# Designing a minibinder for an Aquimarina YbaB/EbfC protein

The target is a YbaB/EbfC family nucleoid-associated protein from Aquimarina, or possibly one domain of it. The site takes in its methionine-rich N-terminal stretch, part of a later helix and the C-terminal tail.

Target sequence: MFGDMMGMMNKLKESQEKVAQTKERLHTVLIDEQSSDGLLKVTLTANRTIKRIEVADELMEDKEQLEDYLILTLNKAIAKATSINEAELAAAAKDGLPNIPGMDKFM

The starting binder has 88 residues and meets the site with three helices.

Starting sequence: MSKEEKKKRAKELYEKIMKLFEELRELLKELGKGDSEDSKELAYLSKEFKEEYEKVRKEGVPDLDAFIFFEKLMIEALKEEIEKLKSQ

Structure prediction before any mutation:
């Protein structure tokens, strides 16, 4: 009687497992960003943990310039990590959904 | 829709699904099928769905739209089964 719903439930559970697996993987995915001139380089995980900051000697000469570079480059890196994080998790969640013709128009 | 609006929508659909599960359970009971394999499958489905919703509520999901889509599919499937039983 409920075979289709049993199948849908199994797909939901698979989707949630894939999301959990993706969450674990994203802790290890590294994103590199840098200032336009390359003087500041940062590395984050896709979960937005900062792993490395590399500052060129030229930036060490002007505290306010370094602070401006940090704000700009870190915010750029966080935006990139956030985009990757959200796309990967959304894709993992949708990978387990039933593929029924025409159902995408209900979303 | 904001994330908060999507969470509210998911809860509304969850509550509707749980009502449909109960309606279907009552129909099976009225048809003398309270101890049938269909009733056991329904109880399993209801329990599993409740557990998956609790994961969404406690841990969140990265895509509430996908979960809401699943809930809409469940509602249509449950309504279809109820109509089948009423036509017997």
């Amino acid at each position: 009687m409920f075979g289709d719903m049993m199948g849908m439930m199994n797909k939901l559970k698979e989707s949630q497992e894939k999301v959990a697996q993706t969450k674990e993987r994203l802790h290890t995915v590294l994103i590199d960003e840098q200032s336009s001139d390359g003087l500041l380089k940062v590395t984050l995980t896709a979960n937005r943990t900062i792993k490395r900051i590399e500052v060129a000697d030229e930036l060490m000469e002007d505290k306010e310039q370094l602070e401006d570079y940090l704000i700009l480059t870190l915010n750029k890196a966080i935006a990139k990590a956030t985009s990757i994080n959200e796309a990967e998790l959304a894709a993992a969640a949708k990978d387990g959904l039933p593929n029924i013709p025409g159902m995408d128009k209900f979303m | 829709m904001s994330k908060e609006e999507k969470k509210k929508r998911a809860k509304e659909l969850y509550e509707k699904i749980m009502k449909l599960f109960e309606e279907l359970r009552e129909l099976l009971k009225e048809l003398g099928k309270g101890d049938s394999e269909d009733s056991k499958e329904l109880a399993y489905l209801s329990k599993e769905f409740k557990e998956e919703y609790e994961k969404v509520r406690k841990e969140g999901v990265p895509d509430l739209d996908a979960f809401i889509f699943f809930e809409k599919l469940m509602i249509e499937a449950l309504k279809e089964e109820i109509e089948k039983l009423k036509s017997q």

None of these binders has been made or assayed; all structures and binding effects are predictions. Each mutant is built on, and compared with, the current lead, the best design up to that point.

## 1. What does lysine in place of Phe70 do?

The binder's Phe70, in helix 3, rests against the target's Met8, Met9 and Leu12. The mutant is a poorer predicted binder, and no reliable bound arrangement emerges. A charge probably sits badly on this greasy patch.

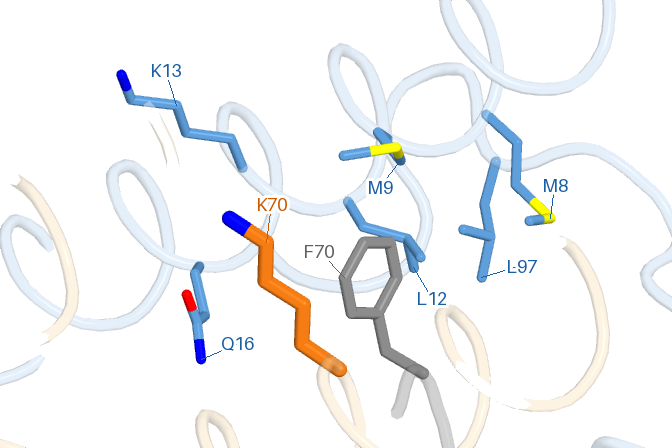
Lysine in place of Phe70 near the target's Met8, Met9 and Leu12, with the old side chain gray, the new one orange and target residues blue. The close-ups each come from a single predicted structure, whose polar contacts are dashed; the text goes by what most predictions agree on, which may be fewer bonds.

## 2. How does arginine in place of Leu73 fare?

Leu73, also in helix 3, touches the target's Met8. The predicted effect is positive, and Arg73 is carried forward. Arginine touches the same methionine, presumably through its hydrocarbon stem, so the contacts leave the gain unexplained.

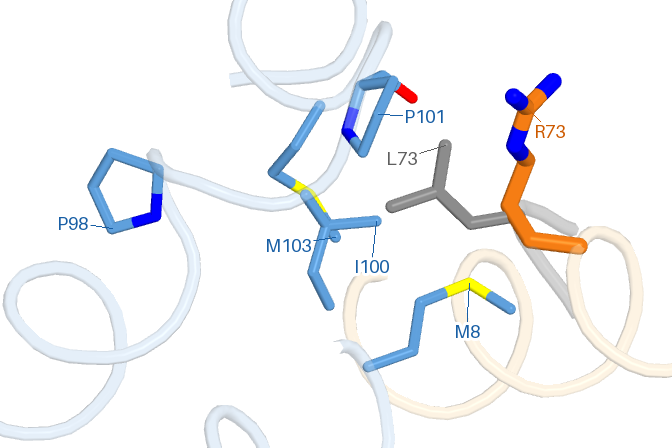
Arginine in place of Leu73, with the target's Met8, Pro101 and Met103.

## 3. What happens with phenylalanine in place of Leu45?

From helix 2, Leu45 contacts the target's Phe2, Met5, Met6 and Met9. The mutant underperforms in silico and yields no dependable model of the complex. The ring preserves hydrophobic character, and the cause is unclear.

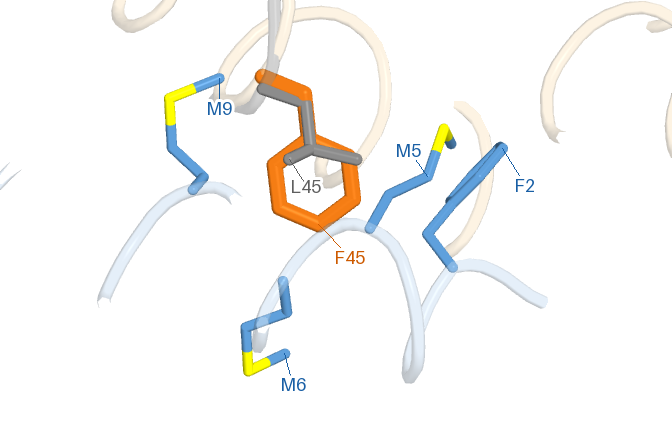
Phenylalanine in place of Leu45 among the target's Phe2, Met5, Met6 and Met9.

## 4. What about histidine in place of Leu24, with tryptophan in place of Phe69?

Leu24, in helix 1, meets the target's Phe2, while Phe69, in helix 3, lies against its Ile100, Gly102, Met103 and Phe106. The pair is predicted to bind worse. His24 still reaches Phe2, but Trp69 retains only Ile100. Either the lost tail packing or the more polar histidine could be responsible.

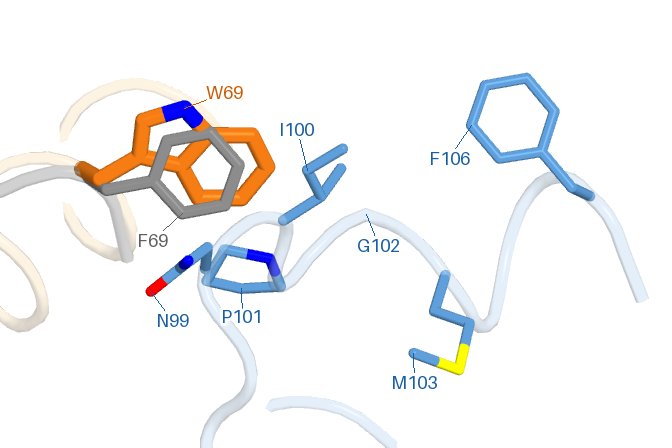
Tryptophan in place of Phe69 beside the target's Ile100, Gly102, Met103 and Phe106.

## 5. What comes of valine in place of Asp63?

Asp63, near the start of helix 3, only grazes the target's Ala93 and Lys94. The mutant is a far better predicted binder and becomes the current lead.

Val63 nestles against the target's Val19 and Ala93. Nearby, the binder's Glu59 gains Val19, Ala66 gains Ala93, and Pro62 trades Val19 for Glu86. A small hydrophobic side chain likely suits this nonpolar spot, where a carboxylate would be costly to bury.

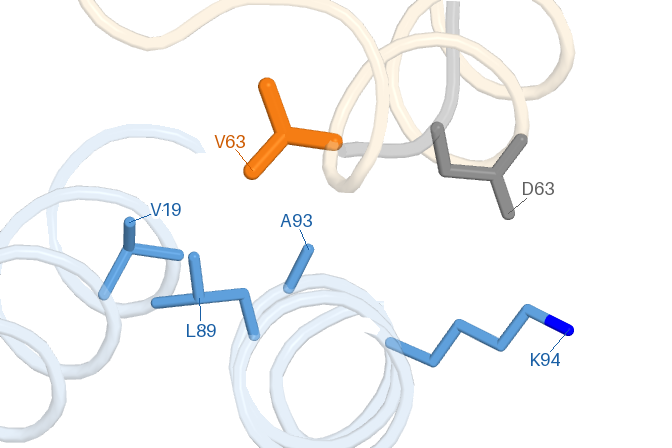
Valine in place of Asp63, with the target's Val19, Leu89, Ala93 and Lys94.

## 6. Does aspartate in place of Glu81 matter?

Glu81, late in helix 3, touches the target's Phe2 and Met5. Predicted binding is essentially unchanged, so the current lead stands. Asp81 keeps only Phe2 and the binder's Ala66 loses Lys94, while Asp38 and Arg73 gain hydrogen bonds to the target's backbone. These shifts may offset one another.

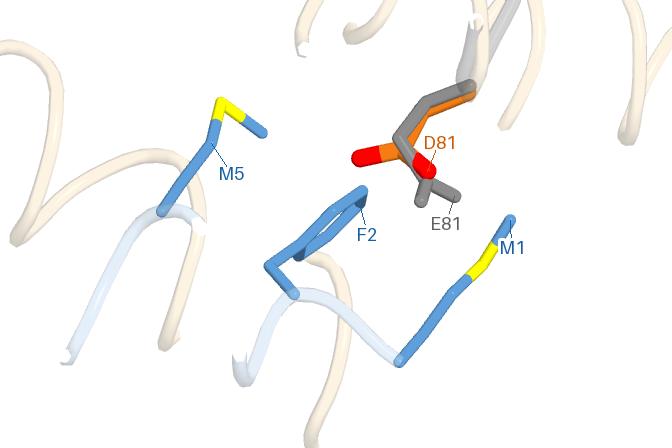
Aspartate in place of Glu81 near the target's Met1, Phe2 and Met5.

## 7. What is the effect of leucine in place of Ala77?

Ala77, in helix 3, contacts the target's Met5. The predicted effect is neutral, and the substitution is dropped. Leucine also reaches the target's Asp4 and Met8, suggesting that there is room here but little reward for filling it.

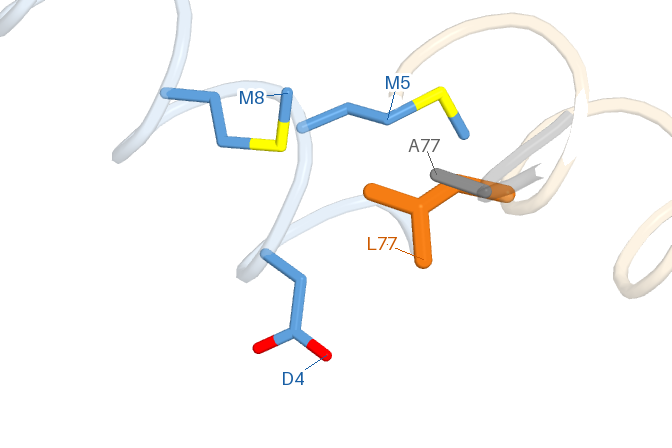
Leucine in place of Ala77, with the target's Asp4, Met5 and Met8.

## 8. How do glutamine in place of Glu52 and leucine in place of Phe69 combine?

Glu52, in helix 2, lies against the target's Leu12 and Lys13 and has a backbone hydrogen bond with its Gln16. Phe69 now touches only Met103. The mutant outperforms the current lead in silico, and both substitutions stay.

Gln52 keeps the packing but loses the hydrogen bond. Leu69 and the binder's Lys72 meet the target's Phe106, while Arg73 contacts Met8 and hydrogen-bonds to the Pro101 backbone. A better seated target tail may explain the gain, though neither substitution is tried alone.

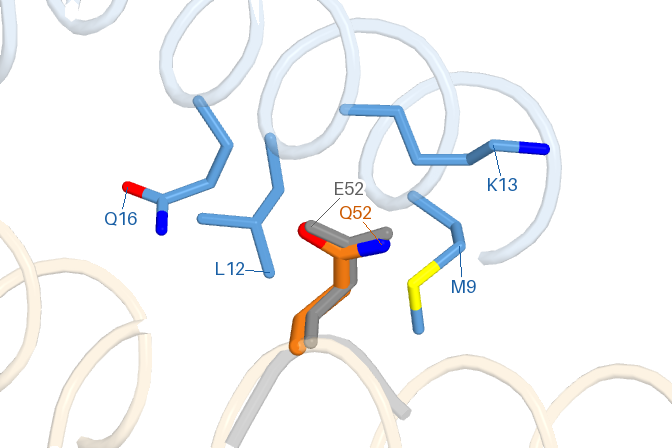
Glutamine in place of Glu52 beside the target's Leu12, Lys13 and Gln16.

## 9. What does glutamine in place of Ala77 do?

Ala77 still rests on the target's Met5. The mutant is predicted to bind about as well and is set aside. Gln77 adds Met8, while the binder's Glu81 comes close to the target's like-charged Asp4. As with leucine, extra reach alone seems to earn little.

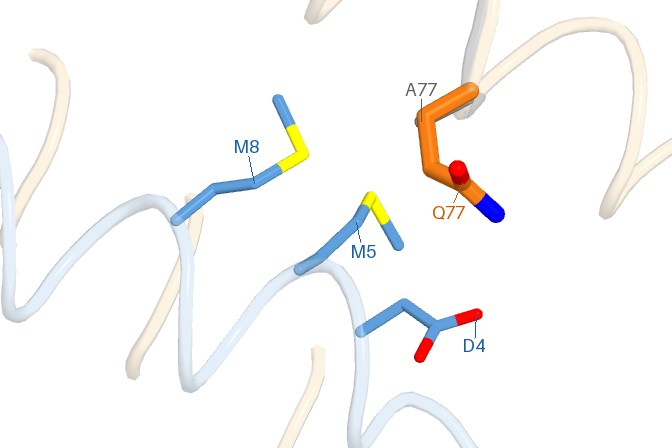
Glutamine in place of Ala77 near the target's Asp4, Met5 and Met8.

## 10. What follows from tyrosine in place of Leu28, tryptophan in place of Glu59 and lysine in place of Pro62?

Leu28, in helix 1, touches the target's Phe2. Glu59, in a loop, contacts Val19 and forms a salt bridge with Lys23, while Pro62, in helix 3, meets Glu86 and Leu89. The predicted effect is strongly negative.

Tyr28 keeps Phe2, Trp59 lies on Gln16 and Val19 without the salt bridge, and Lys62 touches only Ala90. The binder's Ala66 loses Ala93 and Lys94. Disruption around Val63 is plausible, but no single substitution can be blamed.

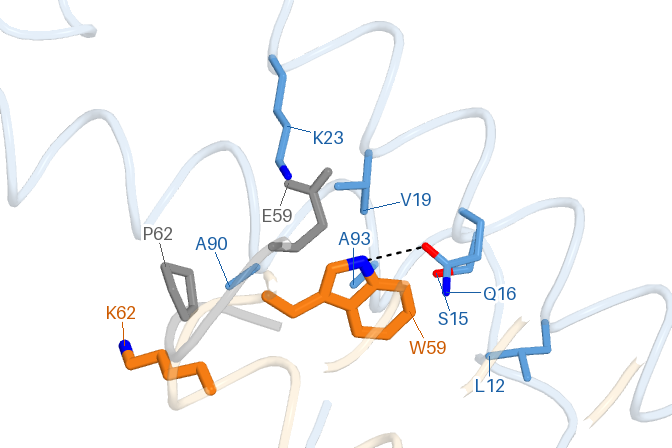
Tryptophan in place of Glu59 and lysine in place of Pro62, with the target's Gln16, Val19, Lys23 and Ala90.

## 11. What about glutamine in place of both Ala77 and Leu78, with aspartate in place of Glu81?

In helix 3, Ala77 and Leu78 touch the target's Met5, and Glu81 its Phe2. The trio is predicted to stabilize the complex and is carried forward.

Gln77 spans the target's Asp4, Met5 and Met8, Gln78 only brushes Met5, and Asp81 keeps Phe2. The binder's Asp38 gains a hydrogen bond to the Met1 backbone, while Leu45 loses Phe2. Gln77 and Asp81 are each neutral alone, so the gain may come from Gln78 or from the combination.

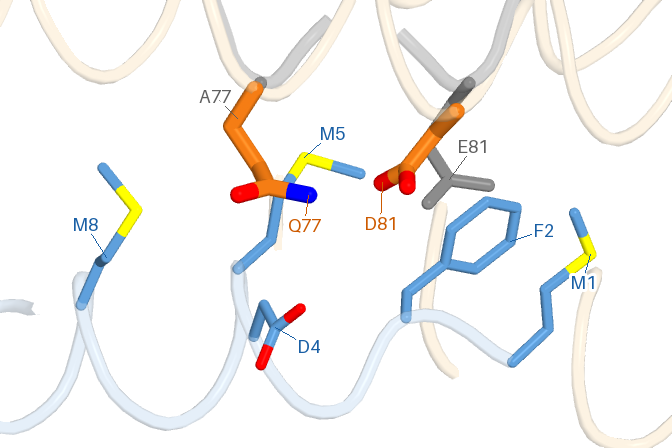
Glutamine in place of Ala77 and aspartate in place of Glu81, with the target's Phe2, Asp4, Met5 and Met8.

## 12. How does phenylalanine in place of Met74 fare?

Met74, in helix 3, sits against the target's Met5 and Met8. Predicted binding holds level, and methionine stays. The ring covers the same pair, so one large hydrophobic side chain apparently serves as well as the other.

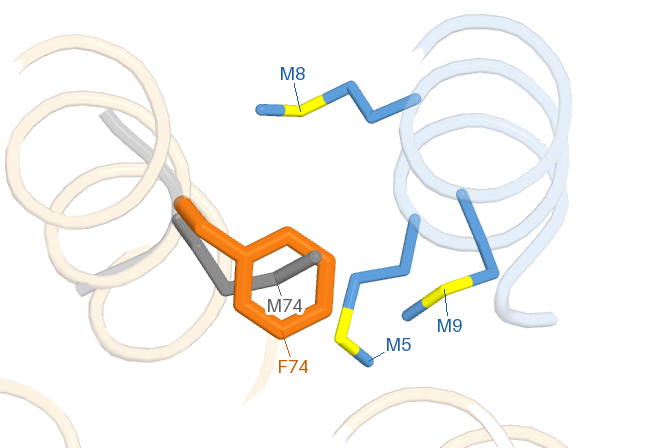
Phenylalanine in place of Met74 beside the target's Met5, Met8 and Met9.

## 13. What comes of histidine in place of Tyr44, methionine in place of Lys72 and phenylalanine in place of Leu85?

Tyr44, in helix 2, touches the target's Met6 and hydrogen-bonds to its Lys13. In helix 3, Lys72 meets Phe106 and Leu85 meets Met1. The mutant performs about the same in silico and is not kept. His44 has no lasting target contact, Met72 retains Phe106, and Phe85 adds Phe2. Losses and gains may cancel.

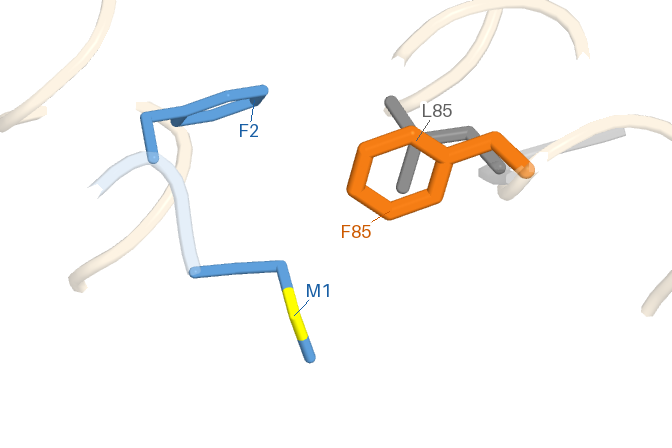
Phenylalanine in place of Leu85, with the target's Met1 and Phe2.

## 14. What happens with glutamine in place of Glu48, glutamate in place of Met74 and lysine in place of Gln88?

Glu48, in helix 2, contacts the target's Met9 and forms a salt bridge with its Lys13. Met74 covers Met5 and Met8, and the terminal Gln88 skims Met1. The mutant is predicted to bind far worse, with no trustworthy bound structure. A charge among the methionines is a likely cause, perhaps with the loss of Glu48's charge, though the effects cannot be separated.

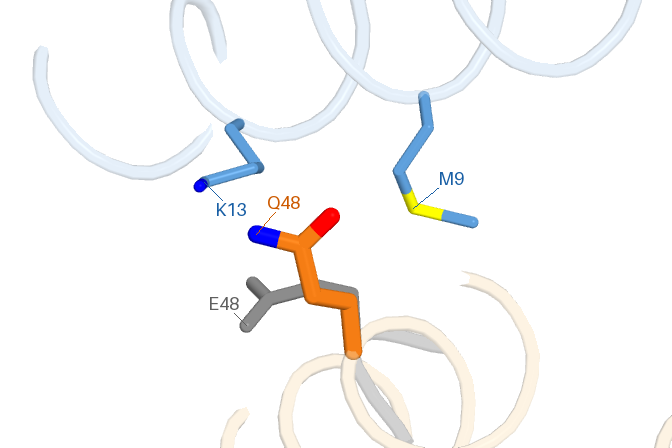
Glutamine in place of Glu48 near the target's Met9 and Lys13, with the mutant overlaid on the earlier design's pose.

## 15. How do leucine in place of Gln52, proline in place of Arg73 and phenylalanine in place of Met74 combine?

Gln52 touches the target's Leu12 and Lys13, and Met74 its Met5 and Met8. Arg73 contacts Met8, Gly102, Met103 and Phe106 and hydrogen-bonds to the Pro101 backbone. Together the substitutions are predicted to destabilize the complex.

Leu52 and Phe74 keep those partners. Pro73 loses Gly102 and the hydrogen bond, and the binder's Glu76 loses Phe106 and its salt bridge to Lys105. Since Phe74 alone is neutral, suspicion falls on proline, which tends to distort helices, although Leu52 may contribute.

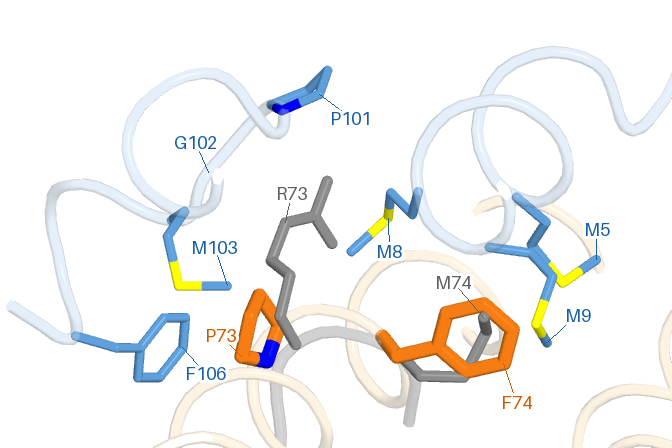
Proline in place of Arg73 and phenylalanine in place of Met74, with the target's Met5, Met8, Pro101 and Phe106.

## 16. What is the effect of tyrosine in place of Leu45?

Leu45 now lies against the target's Met5, Met6 and Met9. The predicted effect is negligible, and leucine stays. Tyrosine keeps all three. The binder's Phe49 gains Leu12 and Met74 gains Met9, perhaps balancing the bonds that Tyr44 and Glu48 lose to the target's Lys13.

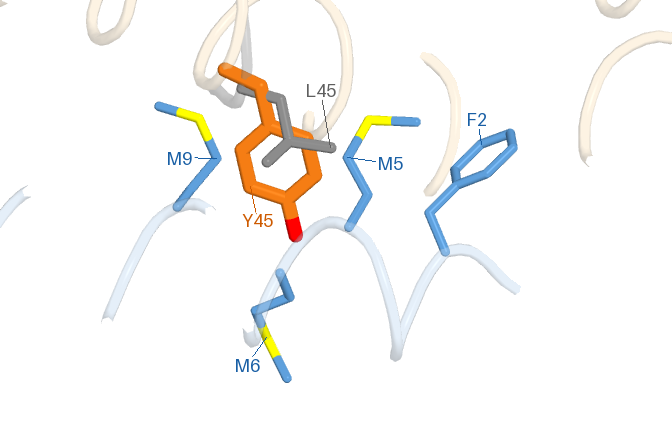
Tyrosine in place of Leu45 among the target's Phe2, Met5, Met6 and Met9.

## 17. What does phenylalanine in place of Leu45 do in the current lead?

Leu45 touches the same three target methionines. This time predicted binding is about equal, and the current lead is retained. Phe45 keeps all three and adds the target's Phe2, while the salt bridge from the binder's Glu48 to Lys13 disappears. The contrast with mutant 3 suggests that tolerance for a ring depends on the rest of the binder.

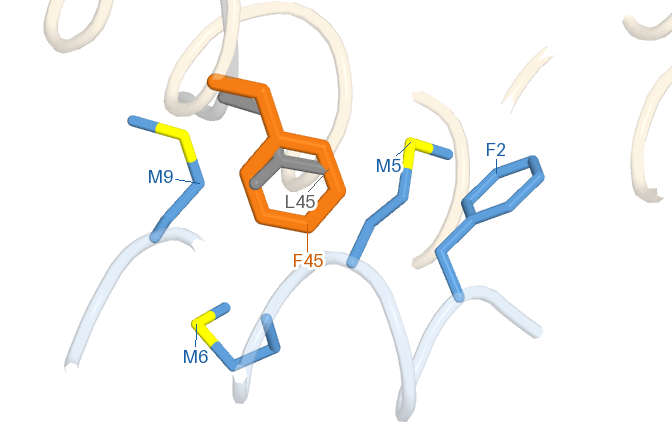
Phenylalanine in place of Leu45, with the target's Phe2, Met5, Met6 and Met9.

## Which design comes out on top?

Mutant 11 is the overall best, a far better predicted binder than the start, with a confidently modelled interface. It carries Gln52, Val63, Leu69, Arg73, Gln77, Gln78 and Asp81.

Final sequence: MSKEEKKKRAKELYEKIMKLFEELRELLKELGKGDSEDSKELAYLSKEFKEQYEKVRKEGVPVLDAFILFEKRMIEQQKEDIEKLKSQ

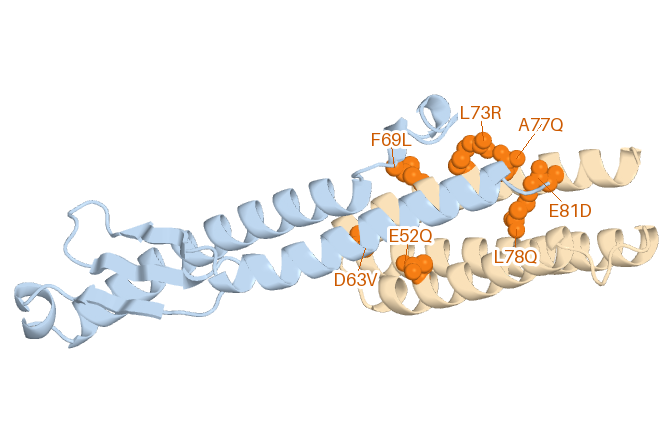
The final complex, with the target pale blue, the binder pale orange and side chains that differ from the start as orange spheres.

## What does this target want from a binder?

The predictions favor a hydrophobic face against the target's Met5, Met6, Met8, Met9 and Leu12, supplied by the binder's Leu45, Phe49, Phe67, Phe70 and Met74. Leu24, Leu28 and Leu42 cover the target's Phe2. The clearest single predicted gain comes from a small hydrophobic residue at binder position 63, facing the target's Val19.

Along the target's tail, the models favor arginine at binder position 73, which combines packing with a backbone hydrogen bond, alongside Leu69. The binder's Glu48, Glu59 and Glu76 pair with the target's Lys13, Lys23 and Lys105, though the first of these bridges can be lost without a net predicted cost.

Added bulk alone at binder positions 45, 74 or 77 brings no predicted gain. The predictions argue against lysine at 70 and, less certainly because these come in combinations, against a charge at 74, proline at 73 and remodelling of Glu59 and Pro62.